Notebook: nanobody mutations against the KH domain of C. briggsae CBG24701

Target, KH domain of the ankyrin repeat and KH domain-containing protein CBG24701 from Caenorhabditis briggsae: VKAYEFTVPGKIVSRVIGKSGSNINAVREATLAQIEIDKLCGSKEDDRHITVRGSADVVSMAVNII

Binder, the starting nanobody (VHH) and first parent sequence: EVQLVESGGGLVQAGGSLRLSCAASGSTFDTLLMGWYRQAPGKQRVVVASIDIGGLAVYSNSVKGRFTISRDNAKNTVYLQMNSLKPEDTAVYYCWLFDRDYEFYWGQGTQVTVSS

Structure prediction before any mutation:
């Protein structure tokens, strides 16, 4: 199991999550990745920390989609 | 505007094999992934396998080592080779396409029944 962590701008995070989490849930379903987006630890406009967990292939697929 | 047609399902004894096919047509330029999910009666769908344009594939743990997904980019067709089938694999198998807008498209489904 691999974990890959990276930071994306807050506006990008909103698009990735989608309305009521619709987009991020679709990514989880399609790739089988475990995806966590950090709790806000600063301004909501600031970058967000994303963690993607899974096999190497799962992580690669999910990261490329995001 | 994407159309998916599955084939290859049927009845098979436990331990047997089947190969499913799914042909995609229409506006496939925005495709990120294709894959398969299955749905048994009374249960929610579960994604079985996914494959991207470059051939990178992922599998659910329940099928890893037994199923192989592949694609033929020239034909816009994805395949699921299912080996060592078990009765719990019995379900309707749907081909799906996942696009750049995070939308799924599904086919009509093909029944796979594995008898013990």
């Amino acid at each position: 199991v691999k974990a890959y962590e990276f930071t994306v701008p807050g506006k990008i995070v909103s698009r990735v999550i989608g309305k009521s989490g619709s987009n991020i849930n679709a990514v989880r379903e399609a790739t089988l990745a475990q995806i966590e987006i950090d709790k806000l630890c600063g301004s909501k406009e600031d970058d967000r920390h994303i963690t993607v967990r899974g096999s190497a292939d799962v992580v690669s697929m999910a990261v490329n989609i995001i | 505007e994407v159309q998916l047609v599955e084939s290859g399902g049927g009845l098979v004894q436990a331990g047997g094999s089947l190969r499913l096919s799914c042909a995609a047509s229409g506006s496939t330029f925005d495709t990120l992934l294709m894959g398969w999910y299955r749905q048994a009666p009374g249960k929610q769908r579960v994604v079985v396998a996914s494959i991207d344009i470059g051939g990178l594939a992922v599998y659910s743990n329940s099928v890893k080592g037994r199923f192989t997904i592949s694609r033929d980019n020239a034909k816009n067709t994805v395949y699921l080779q299912m080996n060592s089938l078990k009765p719990e694999d019995t379900a309707v198998y749907y081909c799906w396409l996942f696009d750049r807008d995070y939308e799924f498209y599904w086919g009509q489904g093909t029944q796979v029944t594995v008898s013990s």

KH domains are best known for binding single-stranded nucleic acids. The nanobody sat on a mostly helical face of the target, formed by R15, V16, N23, A26, V27, E29, A30 and T31, then D57, V58, S60, M61, N64 and I65, with L32 and I66 in loops. Much of this face is nonpolar. In the starting model, L32 and L33 of CDR1 packed against the target, as did S50, L56 and V58 of CDR2 and W96, F98, Y102 and F104 of CDR3. Two framework residues joined them: V47, and R45 through a salt bridge with target E29. Binder numbering is sequential along the chain, not an antibody scheme.

Nobody measured binding here; the structures and the effects of mutations alike are computed by a structure prediction model. Each mutant was compared with the current parent sequence and replaced it only if predicted affinity rose.

1. The first mutant carried F104E, in CDR3. The parent phenylalanine packed on target A26 and A30. Predicted affinity rose, and F104E became part of the parent sequence. E104 kept only the A26 contact. Elsewhere V47 gained packing on A30, R100 a backbone hydrogen bond to R15 and D101 a salt bridge with R15, while R45 lost its salt bridge with E29 and Y102 its packing on V27. These mixed changes do not settle the cause; perhaps a large aromatic ring was simply not needed at this position.

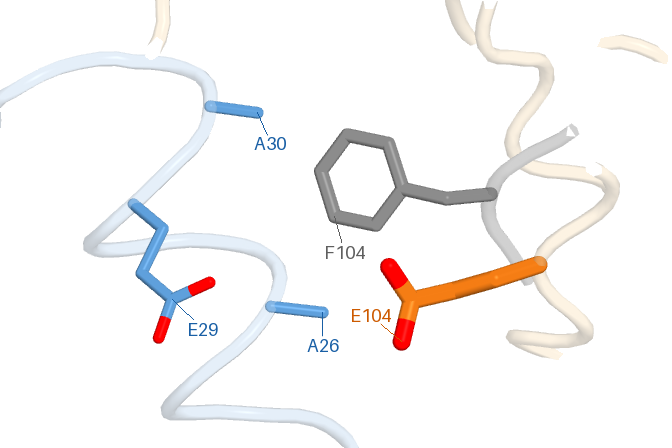
Close-up of F104E, with the old side chain in gray, the new one in orange and target residues A26, E29 and A30 in blue. Each close-up shows one of several predicted models, with close polar atoms joined by dashes; only those that persist from model to model count as bonds in the text.

2. The next mutation was D101T, also in CDR3, where the parent aspartate formed a salt bridge with target R15. Predicted affinity was essentially unchanged, so D101 stayed. T101 is uncharged and made no steady contact with the target. The likely inference is that this salt bridge, though chemically sensible, contributed little in the model.

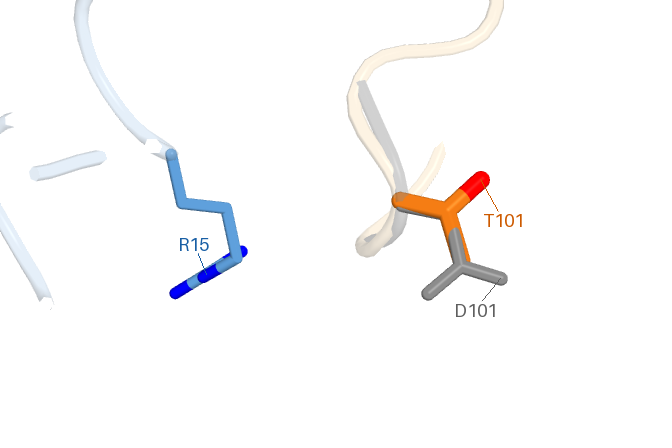
Close-up of D101T, with target residue R15.

3. S50R changed a CDR2 residue. The parent serine hydrogen-bonded to the backbone of target A30 and packed on M61. Predicted affinity fell, and the mutation was dropped. R50 actually touched more of the target: it hydrogen-bonded to the backbone of A30 and T31 and packed on A30, T31, L32 and M61. Binder residues L32, F98 and Y102 also gained packing, but V47 lost its contacts with A30 and L32, and D101 lost its salt bridge. A long, charged side chain probably fits poorly on this largely nonpolar patch, whatever its contact list suggests.

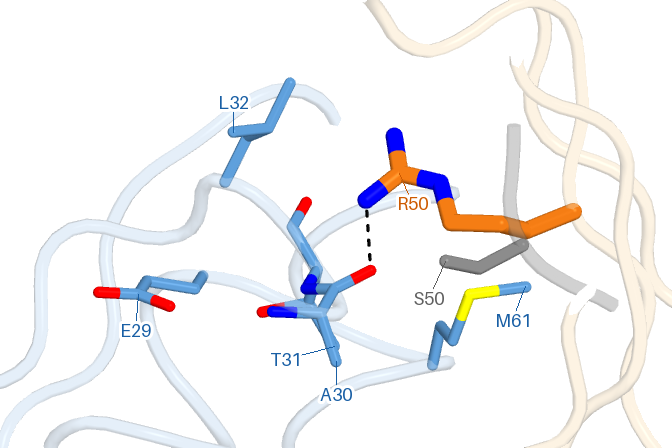
Close-up of S50R, with target residues E29, A30, T31, L32 and M61.

4. S50V returned to the same CDR2 position, where the parent serine still hydrogen-bonded to the A30 backbone and packed on M61. Predicted affinity held level, and serine was kept. V50 packed on both A30 and M61 but could not make the side-chain hydrogen bond. Extra nonpolar contact may have offset the lost polar one.

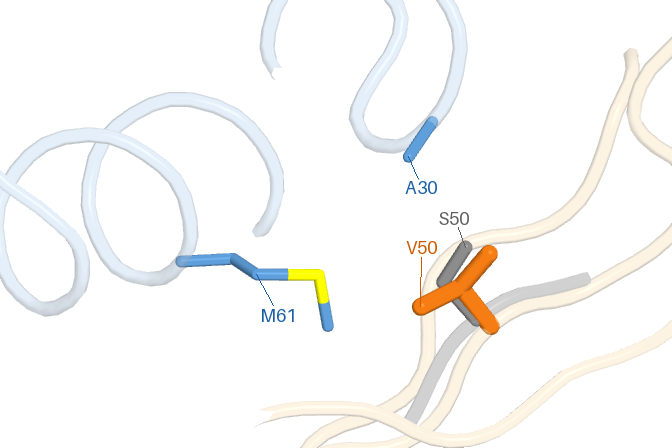
Close-up of S50V, with target residues A30 and M61.

5. Y102I replaced a CDR3 tyrosine that packed on target R15, V16 and N23 and whose side chain hydrogen-bonded to the backbone of I65. Predicted affinity fell sharply, and Y102 was retained. The model gave no dependable placement for the mutant, so its new contacts cannot be read. Isoleucine is nonpolar but has neither the aromatic ring nor the hydroxyl, and losing both is a plausible reason.

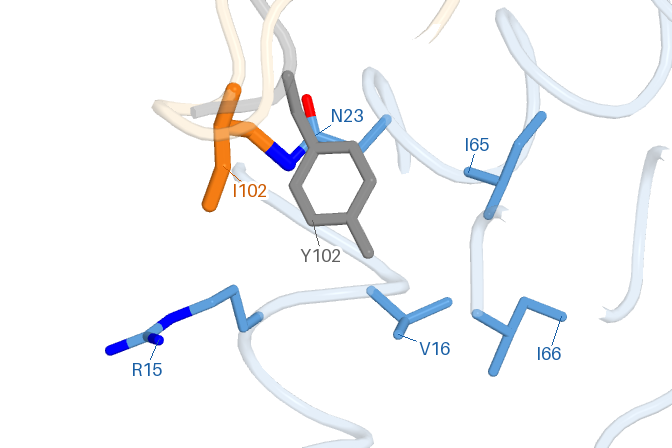
Close-up of Y102I, with target residues R15, V16, N23, I65 and I66.

6. This mutant combined D52V/R100Y/Y102L. In the parent sequence, D52 of CDR2 made only marginal contact with target M61 and N64, R100 of CDR3 gave a backbone hydrogen bond to R15, and Y102 had the packing and hydrogen bond just described. Predicted affinity dropped steeply, and none of the three mutations was kept. Again the binding arrangement was too uncertain to interpret. Y102L, like Y102I, removes the ring and hydroxyl, which could account for the drop, but the three mutations were not tested apart.

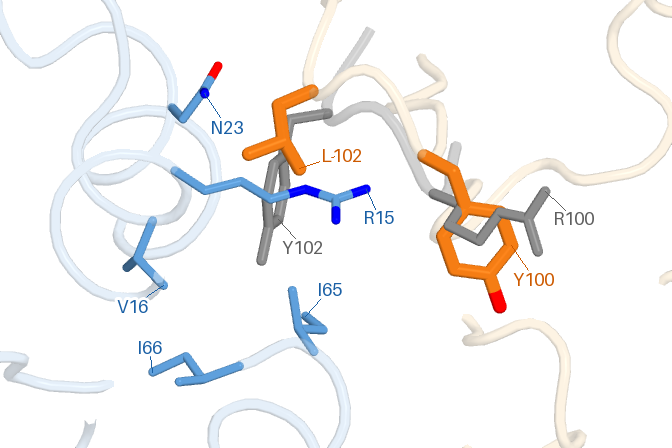
Close-up of Y102L and R100Y, with target residues R15, V16, N23, I65 and I66.

7. S50G took position 50 in the other direction, down to no side chain at all. The parent serine contributed its hydrogen bond to the A30 backbone and its packing on M61. Predicted affinity fell by a large margin, and serine remained. The model did not settle on a reliable pose. Glycine can supply neither the side-chain hydrogen bond nor the packing; since valine, which kept the packing, had held level, losing both together may be what matters.

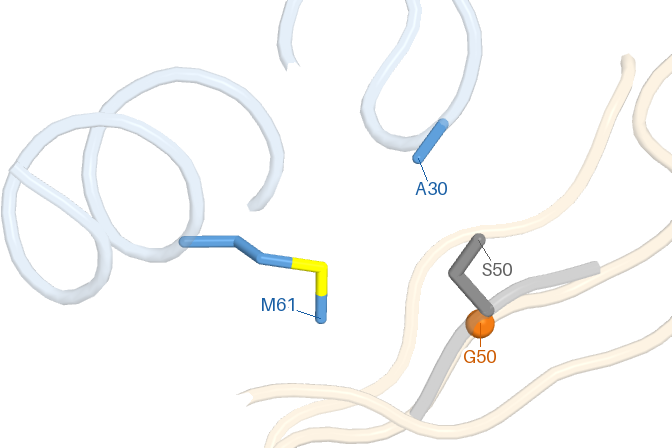
Close-up of S50G, with target residues A30 and M61.

8. F98L shortened a CDR3 side chain. The parent phenylalanine packed on target A26, V27 and I65. Predicted affinity rose, and F98L was carried into the parent sequence. L98 made only light contact with the same three residues, while L32 gained packing on I65 and Y102 exchanged its contact with R15 for one with V27. A smaller side chain that is still nonpolar may have let its neighbors settle better against the target.

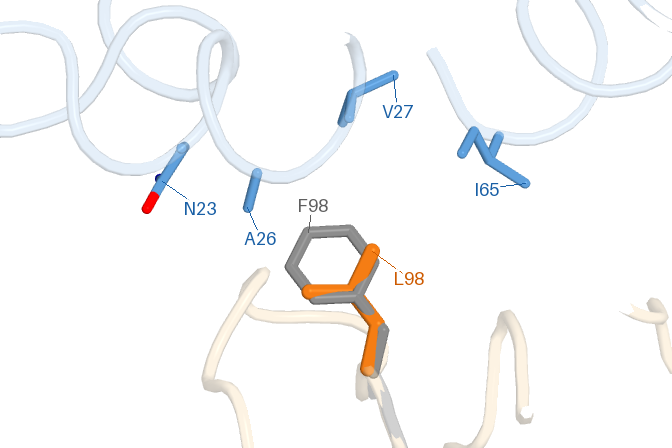
Close-up of F98L, with target residues N23, A26, V27 and I65.

9. E103D was a conservative mutation in CDR3, at a glutamate with no steady target contact. Predicted affinity barely moved, and E103 stayed. D103 also made no steady contact. The charge was the same and neither side chain engaged the target, so little effect would be expected.

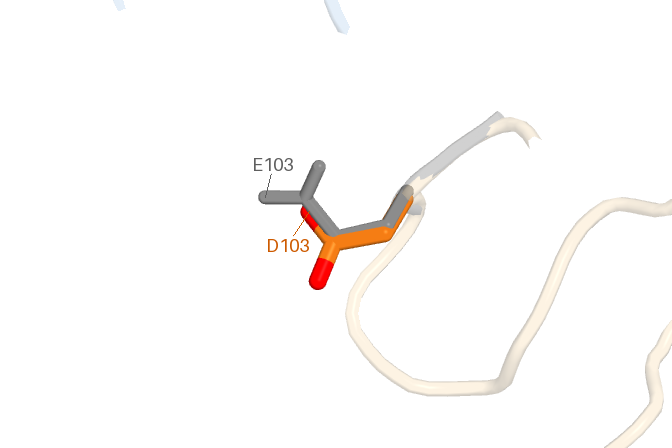
Close-up of E103D, where no target residue is close enough to be drawn.

10. L33Q placed a polar amide in CDR1, where the parent leucine packed on target M61 and I65. Predicted affinity fell sharply, and leucine was kept. No trustworthy pose emerged for Q33. The probable reason is polarity: glutamine is a poor replacement for leucine between two nonpolar residues.

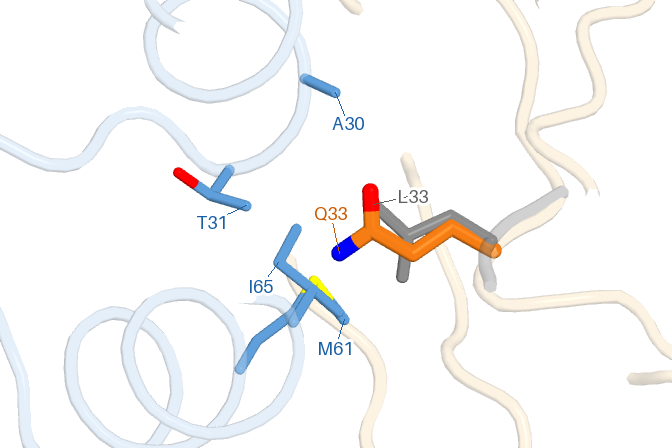
Close-up of L33Q, laid onto the earlier design's pose, with target residues A30, T31, M61 and I65.

11. Y102N tested a smaller, polar residue at the CDR3 tyrosine, which now packed on target V16, N23 and V27 and still hydrogen-bonded to the I65 backbone. Predicted affinity collapsed, and Y102 stayed in place. The mutant's pose was too uncertain to give contacts. Asparagine can form hydrogen bonds but has no ring, whereas isoleucine was nonpolar but could not hydrogen-bond; the position may need both features in one side chain.

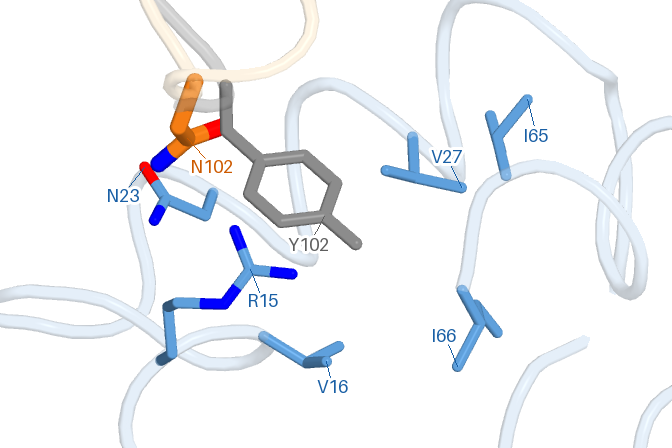
Close-up of Y102N, laid onto the earlier design's pose, with target residues R15, V16, N23, V27, I65 and I66.

12. L56W enlarged a CDR2 leucine that packed on target D57, S60 and M61. Predicted affinity went down sharply, and L56 was retained. W56 packed on D57 and S60 and gained a hydrogen bond to the D57 backbone, but it lost M61, and L32 lost its packing on I65. The larger ring was probably too bulky to keep the nonpolar contact with M61.

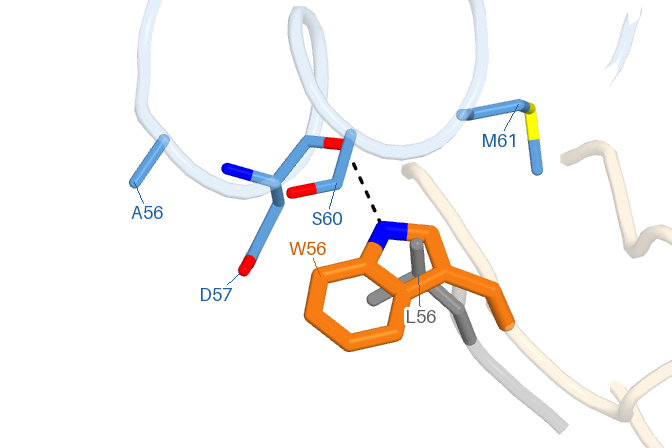
Close-up of L56W, with target residues A56, D57, S60 and M61.

13. I53T altered a CDR2 residue with no steady target contact. Predicted affinity stayed about where it was, and the parent sequence was left alone. T53 did not engage the target either, which fits the absence of a clear effect.

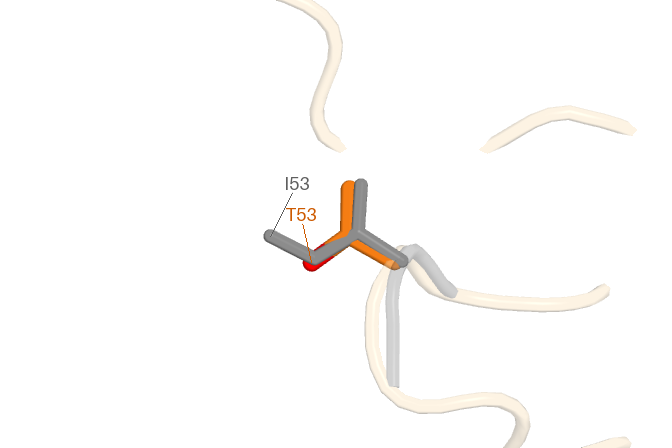
Close-up of I53T, where no target residue is close enough to be drawn.

14. The triple mutant F29D/S50T/I53T changed one residue in CDR1 and two in CDR2. F29 and I53 made no steady target contact; S50 hydrogen-bonded to the A30 backbone and packed on M61. Predicted affinity rose, and all three mutations entered the parent sequence. T50 kept the hydrogen bond and the M61 packing and added packing on A30, while D29 and T53 remained without steady contacts and V47 lost its packing on E29. Threonine's hydroxyl and extra methyl group suit the A30 and M61 contacts, but F29D was never tested without S50T, so the gain cannot be assigned to either. I53T alone had made no clear difference.

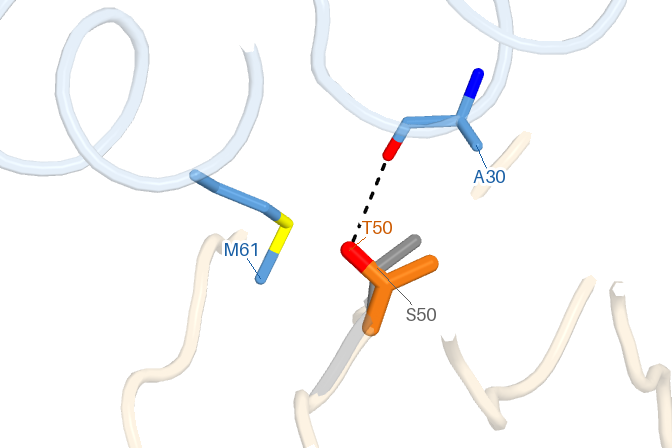
Close-up of S50T, with target residues A30 and M61.

15. Y59W exchanged one aromatic residue for a larger one at the end of CDR2, where the parent tyrosine only grazed target L32. Predicted affinity fell, and Y59 was kept. W59 touched L32 just as lightly, but the backbone hydrogen bond from R100 to R15 disappeared. The added bulk may have disturbed the fit indirectly, though the contacts do not show how.

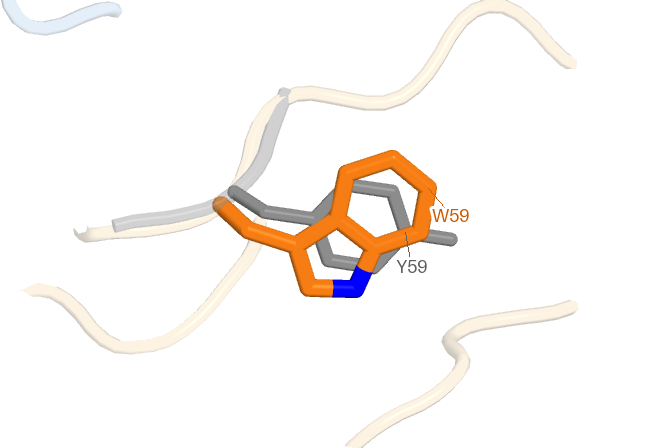
Close-up of Y59W, where no target residue is close enough to be drawn.

16. L33Y put an aromatic residue at the CDR1 leucine that packed on target M61 and I65. Predicted affinity fell heavily, and L33 stayed. The model offered no confident placement for Y33. Tyrosine is larger than leucine and carries a polar hydroxyl, and either property could be unwelcome in this nonpolar contact.

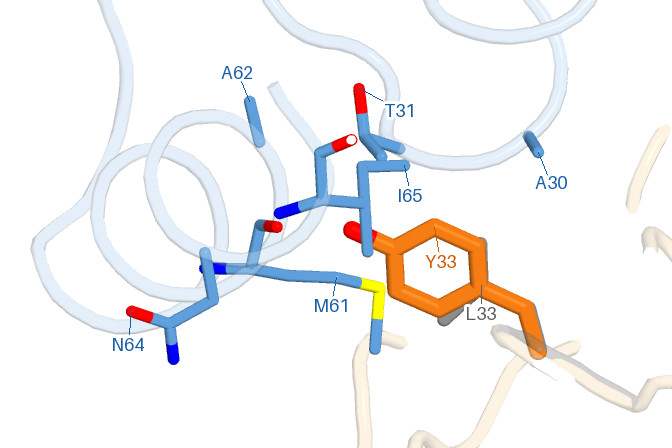
Close-up of L33Y, laid onto the earlier design's pose, with target residues A30, T31, M61, A62, N64 and I65.

The best design overall was the parent sequence established by mutant 14, which carries F29D/S50T/I53T/F98L/F104E relative to the start: EVQLVESGGGLVQAGGSLRLSCAASGSTDDTLLMGWYRQAPGKQRVVVATIDTGGLAVYSNSVKGRFTISRDNAKNTVYLQMNSLKPEDTAVYYCWLLDRDYEEYWGQGTQVTVSS

Its predicted affinity was far above that of the starting nanobody, and its modelled interface was moderately confident.

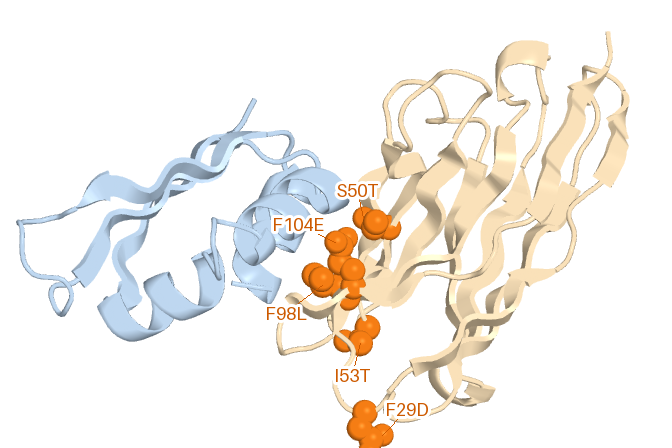
The whole final complex, with the target in pale blue, the binder in pale orange and the side chains that differ from the start as orange spheres.

What the predictions favor for this target is a compact, mostly nonpolar surface laid against A26, V27, A30, M61 and I65, with a few well-placed hydrogen bonds to the target backbone. Position 33 favors leucine, since glutamine and tyrosine both failed badly. Position 102 favors tyrosine, which combines an aromatic ring with a hydroxyl; isoleucine and asparagine each lacked part of that, and leucine failed in a combination. Position 56 favors leucine over tryptophan, keeping contact with M61.

Position 50 favors a small side chain that reaches A30 and M61. Serine and valine were about equal, glycine and arginine were worse, and threonine looks promising, although it arrived with other mutations. At 98, leucine was preferred to phenylalanine, and at 104, glutamate to phenylalanine, so more aromatic bulk in CDR3 is not automatically better. Y59 is best left alone despite its slight contact. L32, V47, V58 and W96 also pack on the target in the final model, but they were never mutated, so their importance is untested.

The main things to avoid are bulk or charge forced onto the A30 and M61 patch, polar replacements at L33, and loss of the Y102 side chain. Contact counting is a weak guide: arginine at 50 touched more and scored lower in predicted affinity, while losing the salt bridge from D101 to R15 cost nothing clear.